User: The target is competence protein ComEA from Gammaproteobacteria: MKKIFFLSALFSLNAWAAPVNINTADAQTISESLKGIGLKKAEAIIKYRTEQGAFKSLDDLTHVSGIGPKTVEANKADILFSTPGKK

The starting design is an antibody Fv: VH: EVQLQQSGTVLARPGASVKMSCKASGYIFTLSAMHWVKQRPGQGLEWIGTIEVYNGVTSYNQKFKGKAKLTAVTSASTAYMEVSSLTNEDSAVYYCTRLGSPSPNRTSYWGQGTSVTVSS VL: DVLMTQTPLSLPVSLGDQASISCRSSQSVVDPNGITYLEWYLQKPGQSPKLLIYKASNRASGVPDRFSGSGSGTDFTLKISRVEAEDLGVYYCFQDYDGYTFGGGTKLEIK

Predicted starting complex, target first:
Amino acid sequence: MKKIFFLSALFSLNAWAAPVNINTADAQTISESLKGIGLKKAEAIIKYRTEQGAFKSLDDLTHVSGIGPKTVEANKADILFSTPGKK
Amino acid sequence: EVQLQQSGTVLARPGASVKMSCKASGYIFTLSAMHWVKQRPGQGLEWIGTIEVYNGVTSYNQKFKGKAKLTAVTSASTAYMEVSSLTNEDSAVYYCTRLGSPSPNRTSYWGQGTSVTVSS
Amino acid sequence: DVLMTQTPLSLPVSLGDQASISCRSSQSVVDPNGITYLEWYLQKPGQSPKLLIYKASNRASGVPDRFSGSGSGTDFTLKISRVEAEDLGVYYCFQDYDGYTFGGGTKLEIK
């Protein structure tokens, strides 16, 4: 029982470092996982990918309003993507 | 100006390996993905794989798993592809490319190609 | 894997003619929001490929308006309204909806 709580705490710390798939994640997940990206910016990311299509690389995120190269650089270890047809 | 400058022509023996380079300039290399494409003489384009430069995450066409290895050195702004266990089927021009961007330029950037000839 | 089939393999034309190139995918390359992940590239002799059309119908930067793309789902067409000498080369369709796949190519050449 005590060891299970210890493992849960460790997984919580490590799991929160897991990368976010920017092409599939919802706004809540994006805003909770990425530094300097609040809910409003996360919604802008989703709006962009919905209207323009999936991001092909991390630098494509800099085309989203309010997201510049410095913000993307700060999060580059926490972001991944795939082609939109892969689930 | 975005540029992708590839390494020069390679003449290789069967069974050898070749490692070719793609030096990038004019954009933030560490935020990008790099794709590699094969074109045999008189043949079409064949996608090999991609590397997300910062984290080293790769995805390969099934055909090239174990044949091609993609890497990048961010301090040198250079992506690499190694093709191993060379056969005549590996004789081709190999391109590095950013493929088309959906963003404001709405264009693509391709290296000039690296020609590899495998002969015994 | 998504297969891309182009027709014709070779398309001989006279300068000033209209040209039409077909591309068919083995499955839809359209996402639930209606975005089409279909591109057209031109490779001129001795050159690297260059993007012409993205999202099935949008011209890339610097591409003349005589190039137009159309289609949806699995069937796509590239049209050139008045072929010029600079348009000669091999045209490839490309999908990046599920993986990454080029079509086999269509060579546009003078009769």

How does it sit on the target?

Reply: Every structure and binding outcome here is computed, not measured. HC and LC mark the antibody's heavy and light chains, each numbered sequentially; unprefixed residues are the target's.

HC L31 hydrogen-bonds backbone to backbone with L58 and D59, HC Y54 rests against K76, and HC R98 pairs with D59. LC I35 and LC Y37 cover the loop around G53, while LC E39 and LC D96 form salt bridges with K56.

User: HC I28 touches P69, HC P104 has no stable contact, and LC Y37 lies against G53, A54 and P84. With HC I28T/P104K and LC Y37A, would the antibody hold more firmly?

Reply: No, less firmly, by prediction. The pose shifts, HC T28 and HC K104 only graze the target, and LC A37 loses the tyrosine's packing and its hydrogen bond to the A54 backbone. That loss plausibly matters, though this trial doesn't isolate it.

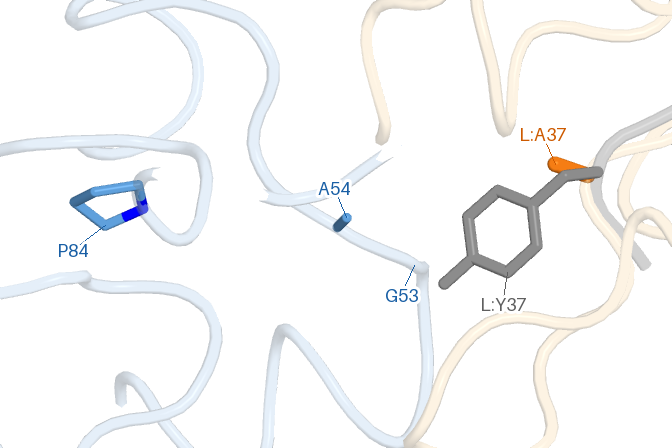
LC Y37A beside G53, A54 and P84, with the old side chain gray, the new one orange and target residues blue. Throughout, dashed lines are the polar contacts of just the one model drawn; the text follows the consensus of the predictions, so the two can differ.

User: HC G100 brushes K56, LC Y37 covers A54, and LC Y97 contacts T83, P84 and G85. Is HC G100A with LC Y37R/Y97F worth pursuing?

Reply: No, predicted binding is worse. HC A100 makes no lasting contact and LC F97 only skims K56. LC R37 keeps the A54 bond but brings positive charge beside K56, which loses its bridge to LC D96. Repulsion and lost packing may both contribute.

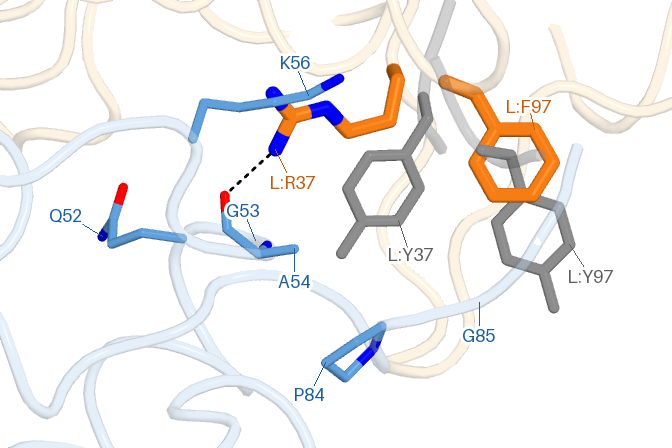
LC Y37R/Y97F with A54, K56, P84 and G85.

User: HC R106 grazes Q52, and the LC G99 backbone bonds to T83. Does HC R106E with LC G99D weaken or strengthen the grip?

Reply: It strengthens the predicted grip, making this the reference, the design that further mutations build on. LC D99 keeps the T83 bond and adds a salt bridge to K86, while HC E106 has no stable contact. The new charge pair may help, but the mutations aren't tested separately.

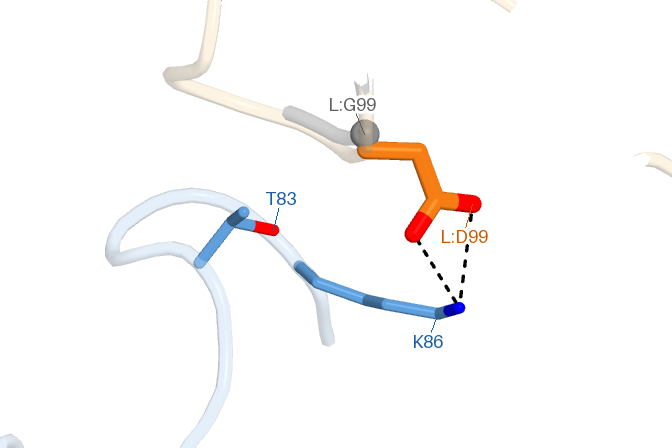
LC G99D with T83 and K86.

User: In CDR-H1, HC T30 now brushes E73, and HC L31 sits against L58, V72 and K76. LC D96 pairs with K56. Assume HC T30E/L31F and LC D96S are introduced. Is binding predicted to drop?

Reply: No, it's predicted to rise, and all three carry forward. HC F31 keeps the backbone bonds and spreads across L58, D59, T62, P69, V72 and E73. HC E30 bridges to K76 despite lying near acidic E73, while K56 loses its salt bridges. The larger ring probably fills the surface between the helices better, though the credit may be shared.

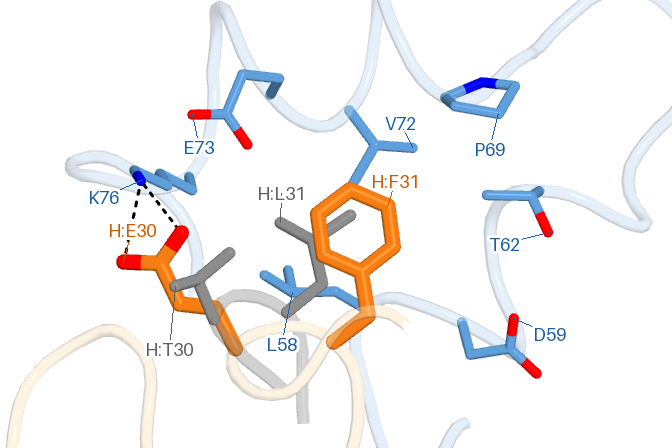
HC T30E/L31F with L58, D59, T62, P69, V72, E73 and K76.

User: HC Y54, in CDR-H2, now lies against L58, K76, I79 and F81 and bonds to the I79 backbone. Would HC Y54E hold more firmly?

Reply: No, the modelled hold is far weaker, so the reference stays. HC E54 forms a salt bridge with K76 but gives up the other partners. A charge pair apparently cannot replace a ring on this largely hydrophobic patch.

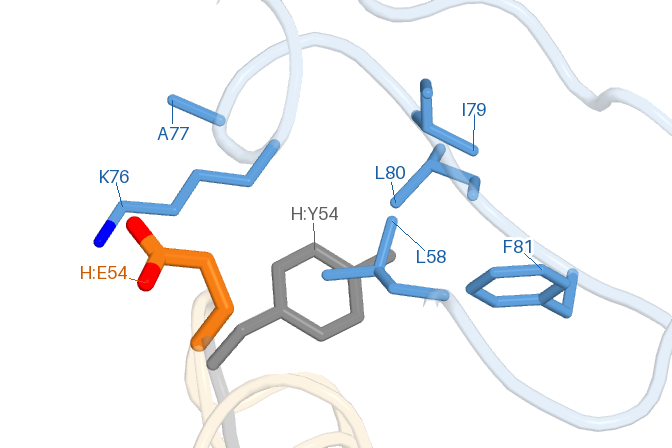
HC Y54E with L58, K76, I79 and F81.

User: Nearby, HC E52 only skims K56 and F81. Is HC E52L worth pursuing for binding?

Reply: Yes, it's predicted to bind better and becomes the reference. HC L52 settles against S57, and HC I28 and LC Y37 gain packing, although LC D99 loses contacts. Leucine may suit this spot because shielding a poorly paired carboxylate from water is costly.

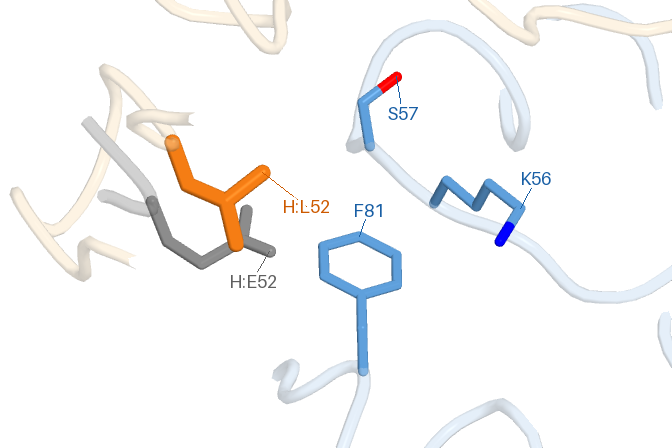
HC E52L with K56, S57 and F81.

User: HC S32 grazes S57, HC Y54 covers L58, K76 and F81, and HC R98 pairs with D59. Does HC S32Q/Y54V/R98H weaken or strengthen the grip?

Reply: It weakens it in the prediction. HC Q32 hardly engages, HC H98 loses D59, and HC V54 retains only K76. Given the glutamate result at that position, losing the tyrosine is a likely cause.

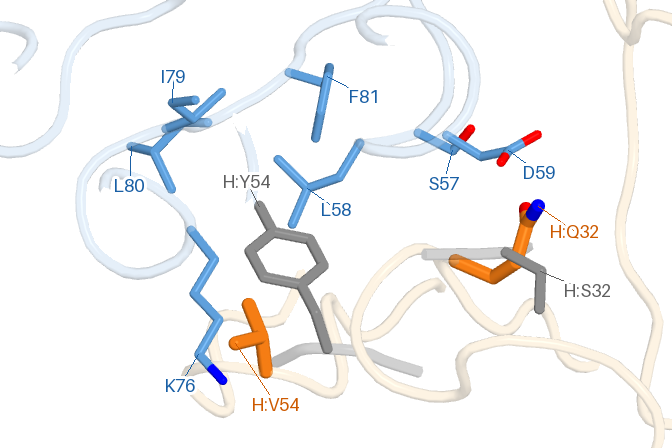
HC S32Q/Y54V with S57, L58, D59, K76 and F81.

User: HC Y54 also has its I79 bond, and HC P102 in CDR-H3 brushes Q52. Assuming HC Y54H/P102Y, is binding predicted to drop?

Reply: Yes, it's predicted to drop. Yet HC H54 keeps the tyrosine's partners and adds a bond to the K76 backbone, and HC Y102 meets G53 and K56. Some packing disappears elsewhere, but the contacts don't clearly explain the result.

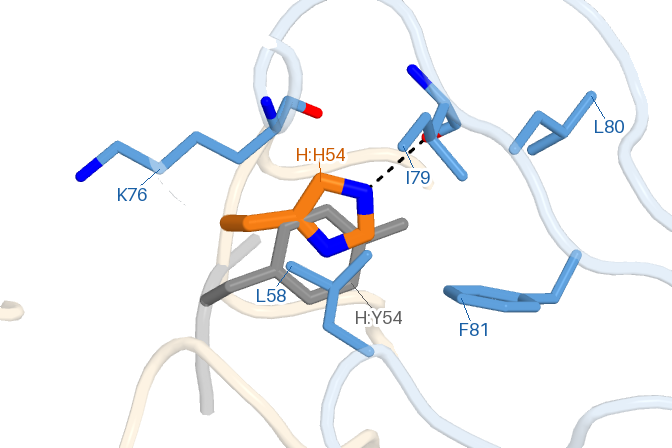
HC Y54H with L58, K76, I79 and F81.

User: HC E30 pairs with K76 and sits near E73. Would HC E30M give a firmer hold?

Reply: No, the computed hold is about as firm, so glutamate stays. HC M30 still leans on K76. Losing the salt bridge may be offset by removing the repulsion from E73.

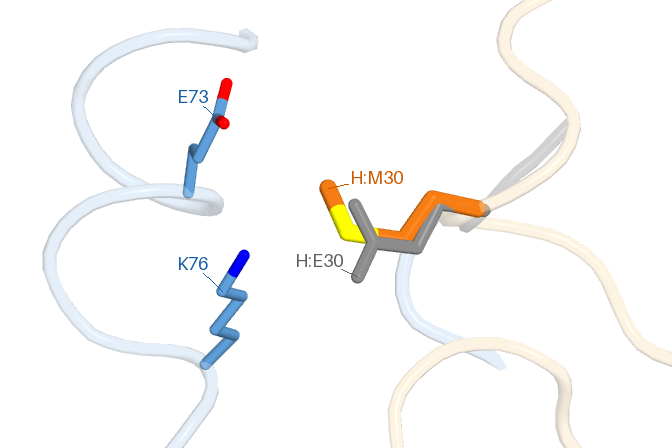
HC E30M with E73 and K76.

User: HC R98, at the base of CDR-H3, bridges to D59. Is HC R98F worth pursuing?

Reply: Not for binding, which is predicted to be unchanged. HC F98 has no stable contact, but HC Y27 picks up D59 through packing and a hydrogen bond, perhaps compensating.

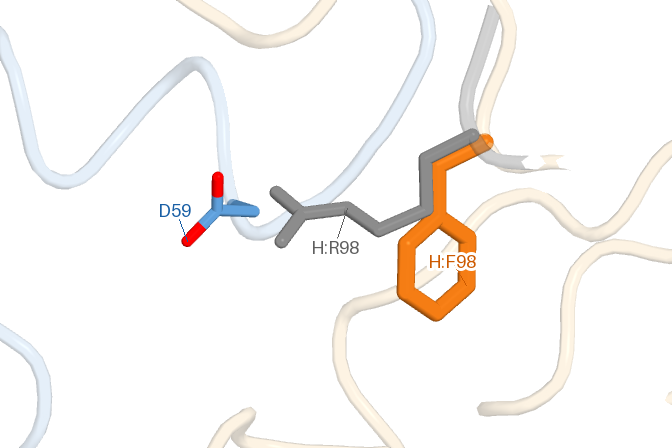
HC R98F with D59.

User: HC F31 spans L58, D59, T62, P69, V72 and E73. Does HC F31P loosen or tighten the grip?

Reply: It loosens the predicted grip. HC P31 keeps the backbone bonds and packing with L58 and D59 but reaches none of the rest, suggesting that the aromatic ring's reach matters.

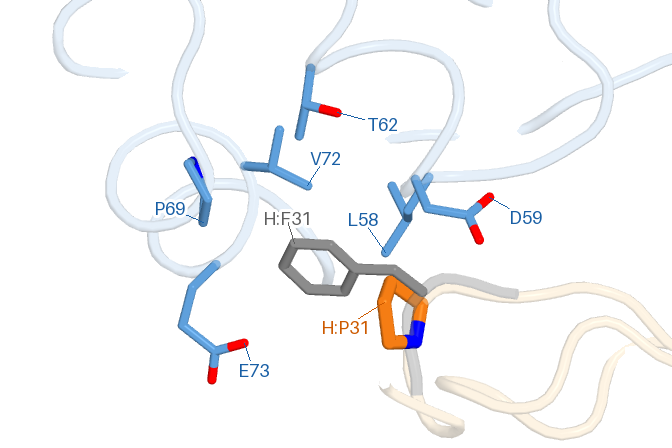
HC F31P with L58, D59, T62, P69, V72 and E73.

User: HC S103, in CDR-H3, rests against H63. Suppose HC S103P is introduced. Is binding predicted to fall?

Reply: No, it's predicted to stay level, and serine remains. HC P103 touches Q52 and bonds through its backbone to Y48, while HC P104 takes over H63. It looks like an even exchange.

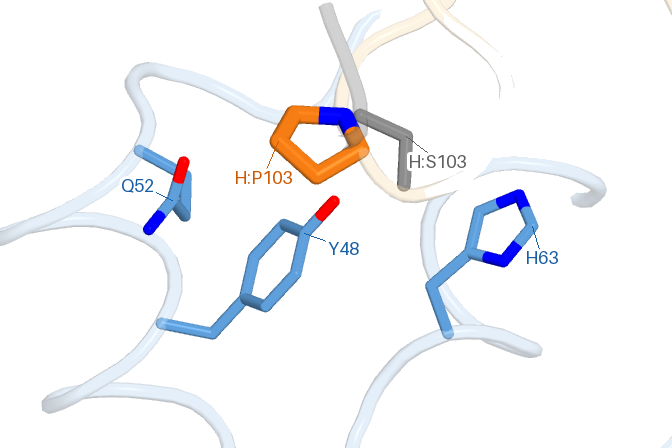
HC S103P with Y48, Q52 and H63.

User: Would HC S103D, at that same contact with H63, hold more firmly?

Reply: No, about as firmly in the model. HC D103 rests on H63 as serine does, so the charge seems to add little.

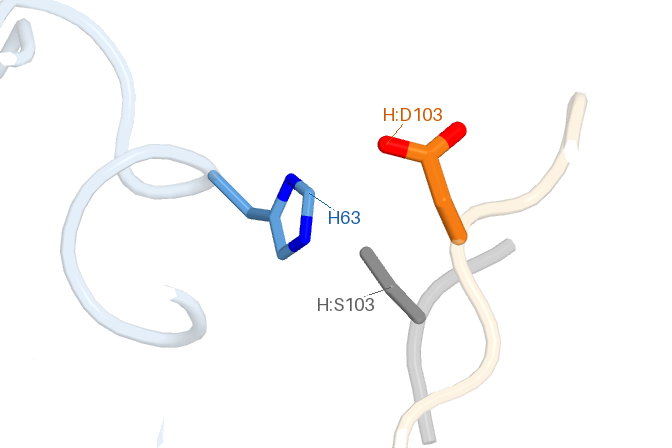
HC S103D with H63, the old binder laid onto the new pose.

User: HC S108, further along CDR-H3, has no lasting target contact. Is HC S108D worth pursuing?

Reply: Not for binding; the prediction is about the same. HC E106 gains packing against H63, but HC D108 stays off the target, which probably explains the tolerance.

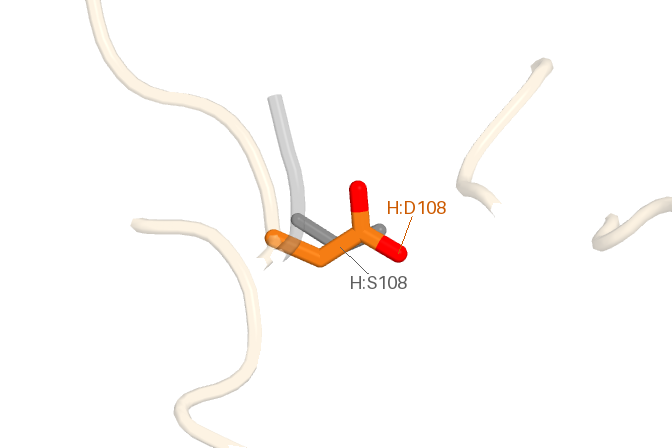
HC S108D, with no target residue close enough to be drawn.

User: LC I35 lies along E51, Q52 and G53, LC Y37 contacts G53, A54 and K56, and the LC S96 backbone bonds to K56. Does LC I35R/Y37D/S96T weaken or strengthen the grip?

Reply: It greatly weakens the predicted grip. LC R35 adds bonds to the R49 and T50 backbones and LC T96 keeps its bond, but LC D37 disengages. The missing tyrosine is again a suspect, though never tested alone.

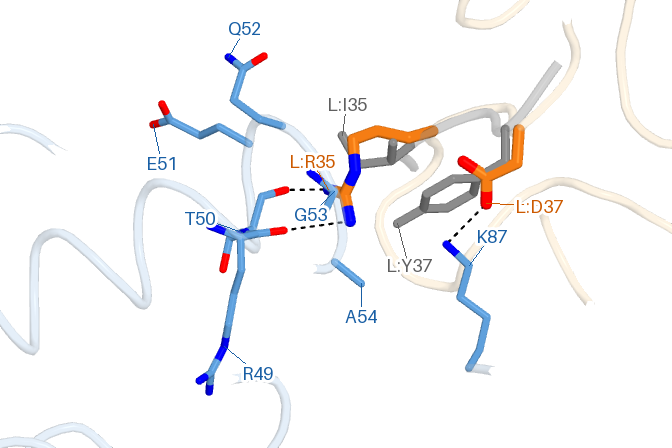
LC I35R/Y37D with R49, T50, E51, Q52, G53 and A54.

User: HC F31 covers the surface from L58 and D59 across to P69 and V72. Assume HC F31K is introduced. Is binding predicted to drop?

Reply: Yes, it's predicted to drop sharply. HC K31 gains a salt bridge to D59, but HC R98 loses its own, and the D59 backbone bond and most of the ring's packing vanish. A flexible, charged side chain seems a poor match for this surface.

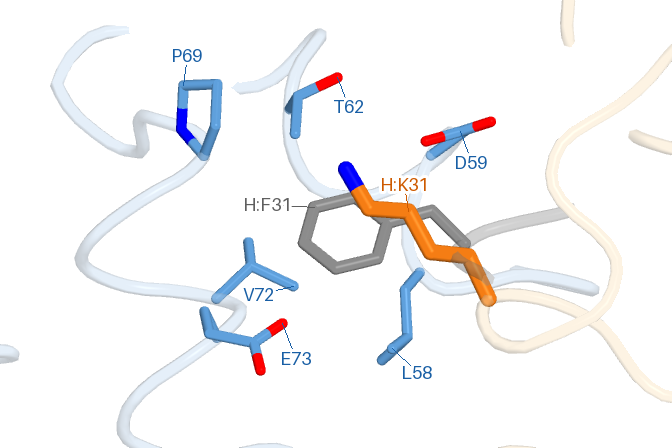
HC F31K with L58, D59, T62, P69, V72 and E73.

User: Which design is best overall?

Reply: The reference carrying HC T30E/L31F/E52L/R106E and LC D96S/G99D. It is predicted to bind far better than the start, with a confidently modelled interface.

Its sequence is: VH: EVQLQQSGTVLARPGASVKMSCKASGYIFEFSAMHWVKQRPGQGLEWIGTILVYNGVTSYNQKFKGKAKLTAVTSASTAYMEVSSLTNEDSAVYYCTRLGSPSPNETSYWGQGTSVTVSS VL: DVLMTQTPLSLPVSLGDQASISCRSSQSVVDPNGITYLEWYLQKPGQSPKLLIYKASNRASGVPDRFSGSGSGTDFTLKISRVEAEDLGVYYCFQSYDDYTFGGGTKLEIK

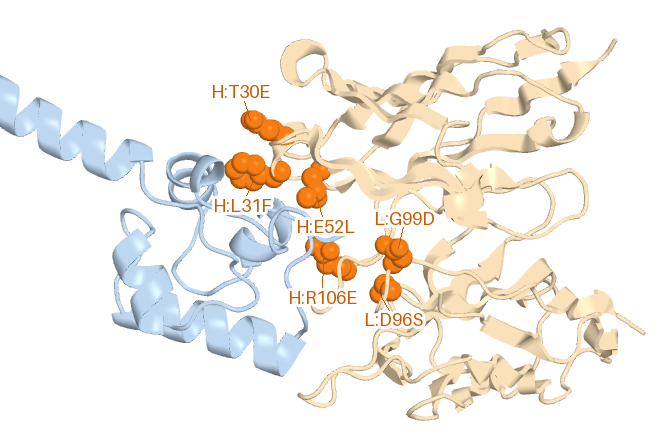
The final complex, target pale blue and binder pale orange, with side chains that differ from the start as orange spheres.

User: What does this target want from a binder?

Reply: The predictions chiefly favor aromatic packing: phenylalanine at HC 31 across L58, P69 and V72, and tyrosine at HC 54 against L58, K76 and F81, bonded to the I79 backbone. They prefer leucine to glutamate at HC 52, beside S57. Tyrosine at LC 37 also looks worth keeping on the loop from G53 to K56, although that evidence comes from combined mutations, as does the support for HC E106, LC S96 and LC D99.

HC 30, 98, 103 and 108 tolerate the single mutations tried, without predicted gain. The changes to avoid are shrinking the aromatic anchors or replacing them with charged residues: at HC 31 and HC 54, predicted binding falls steeply even when a new salt bridge forms.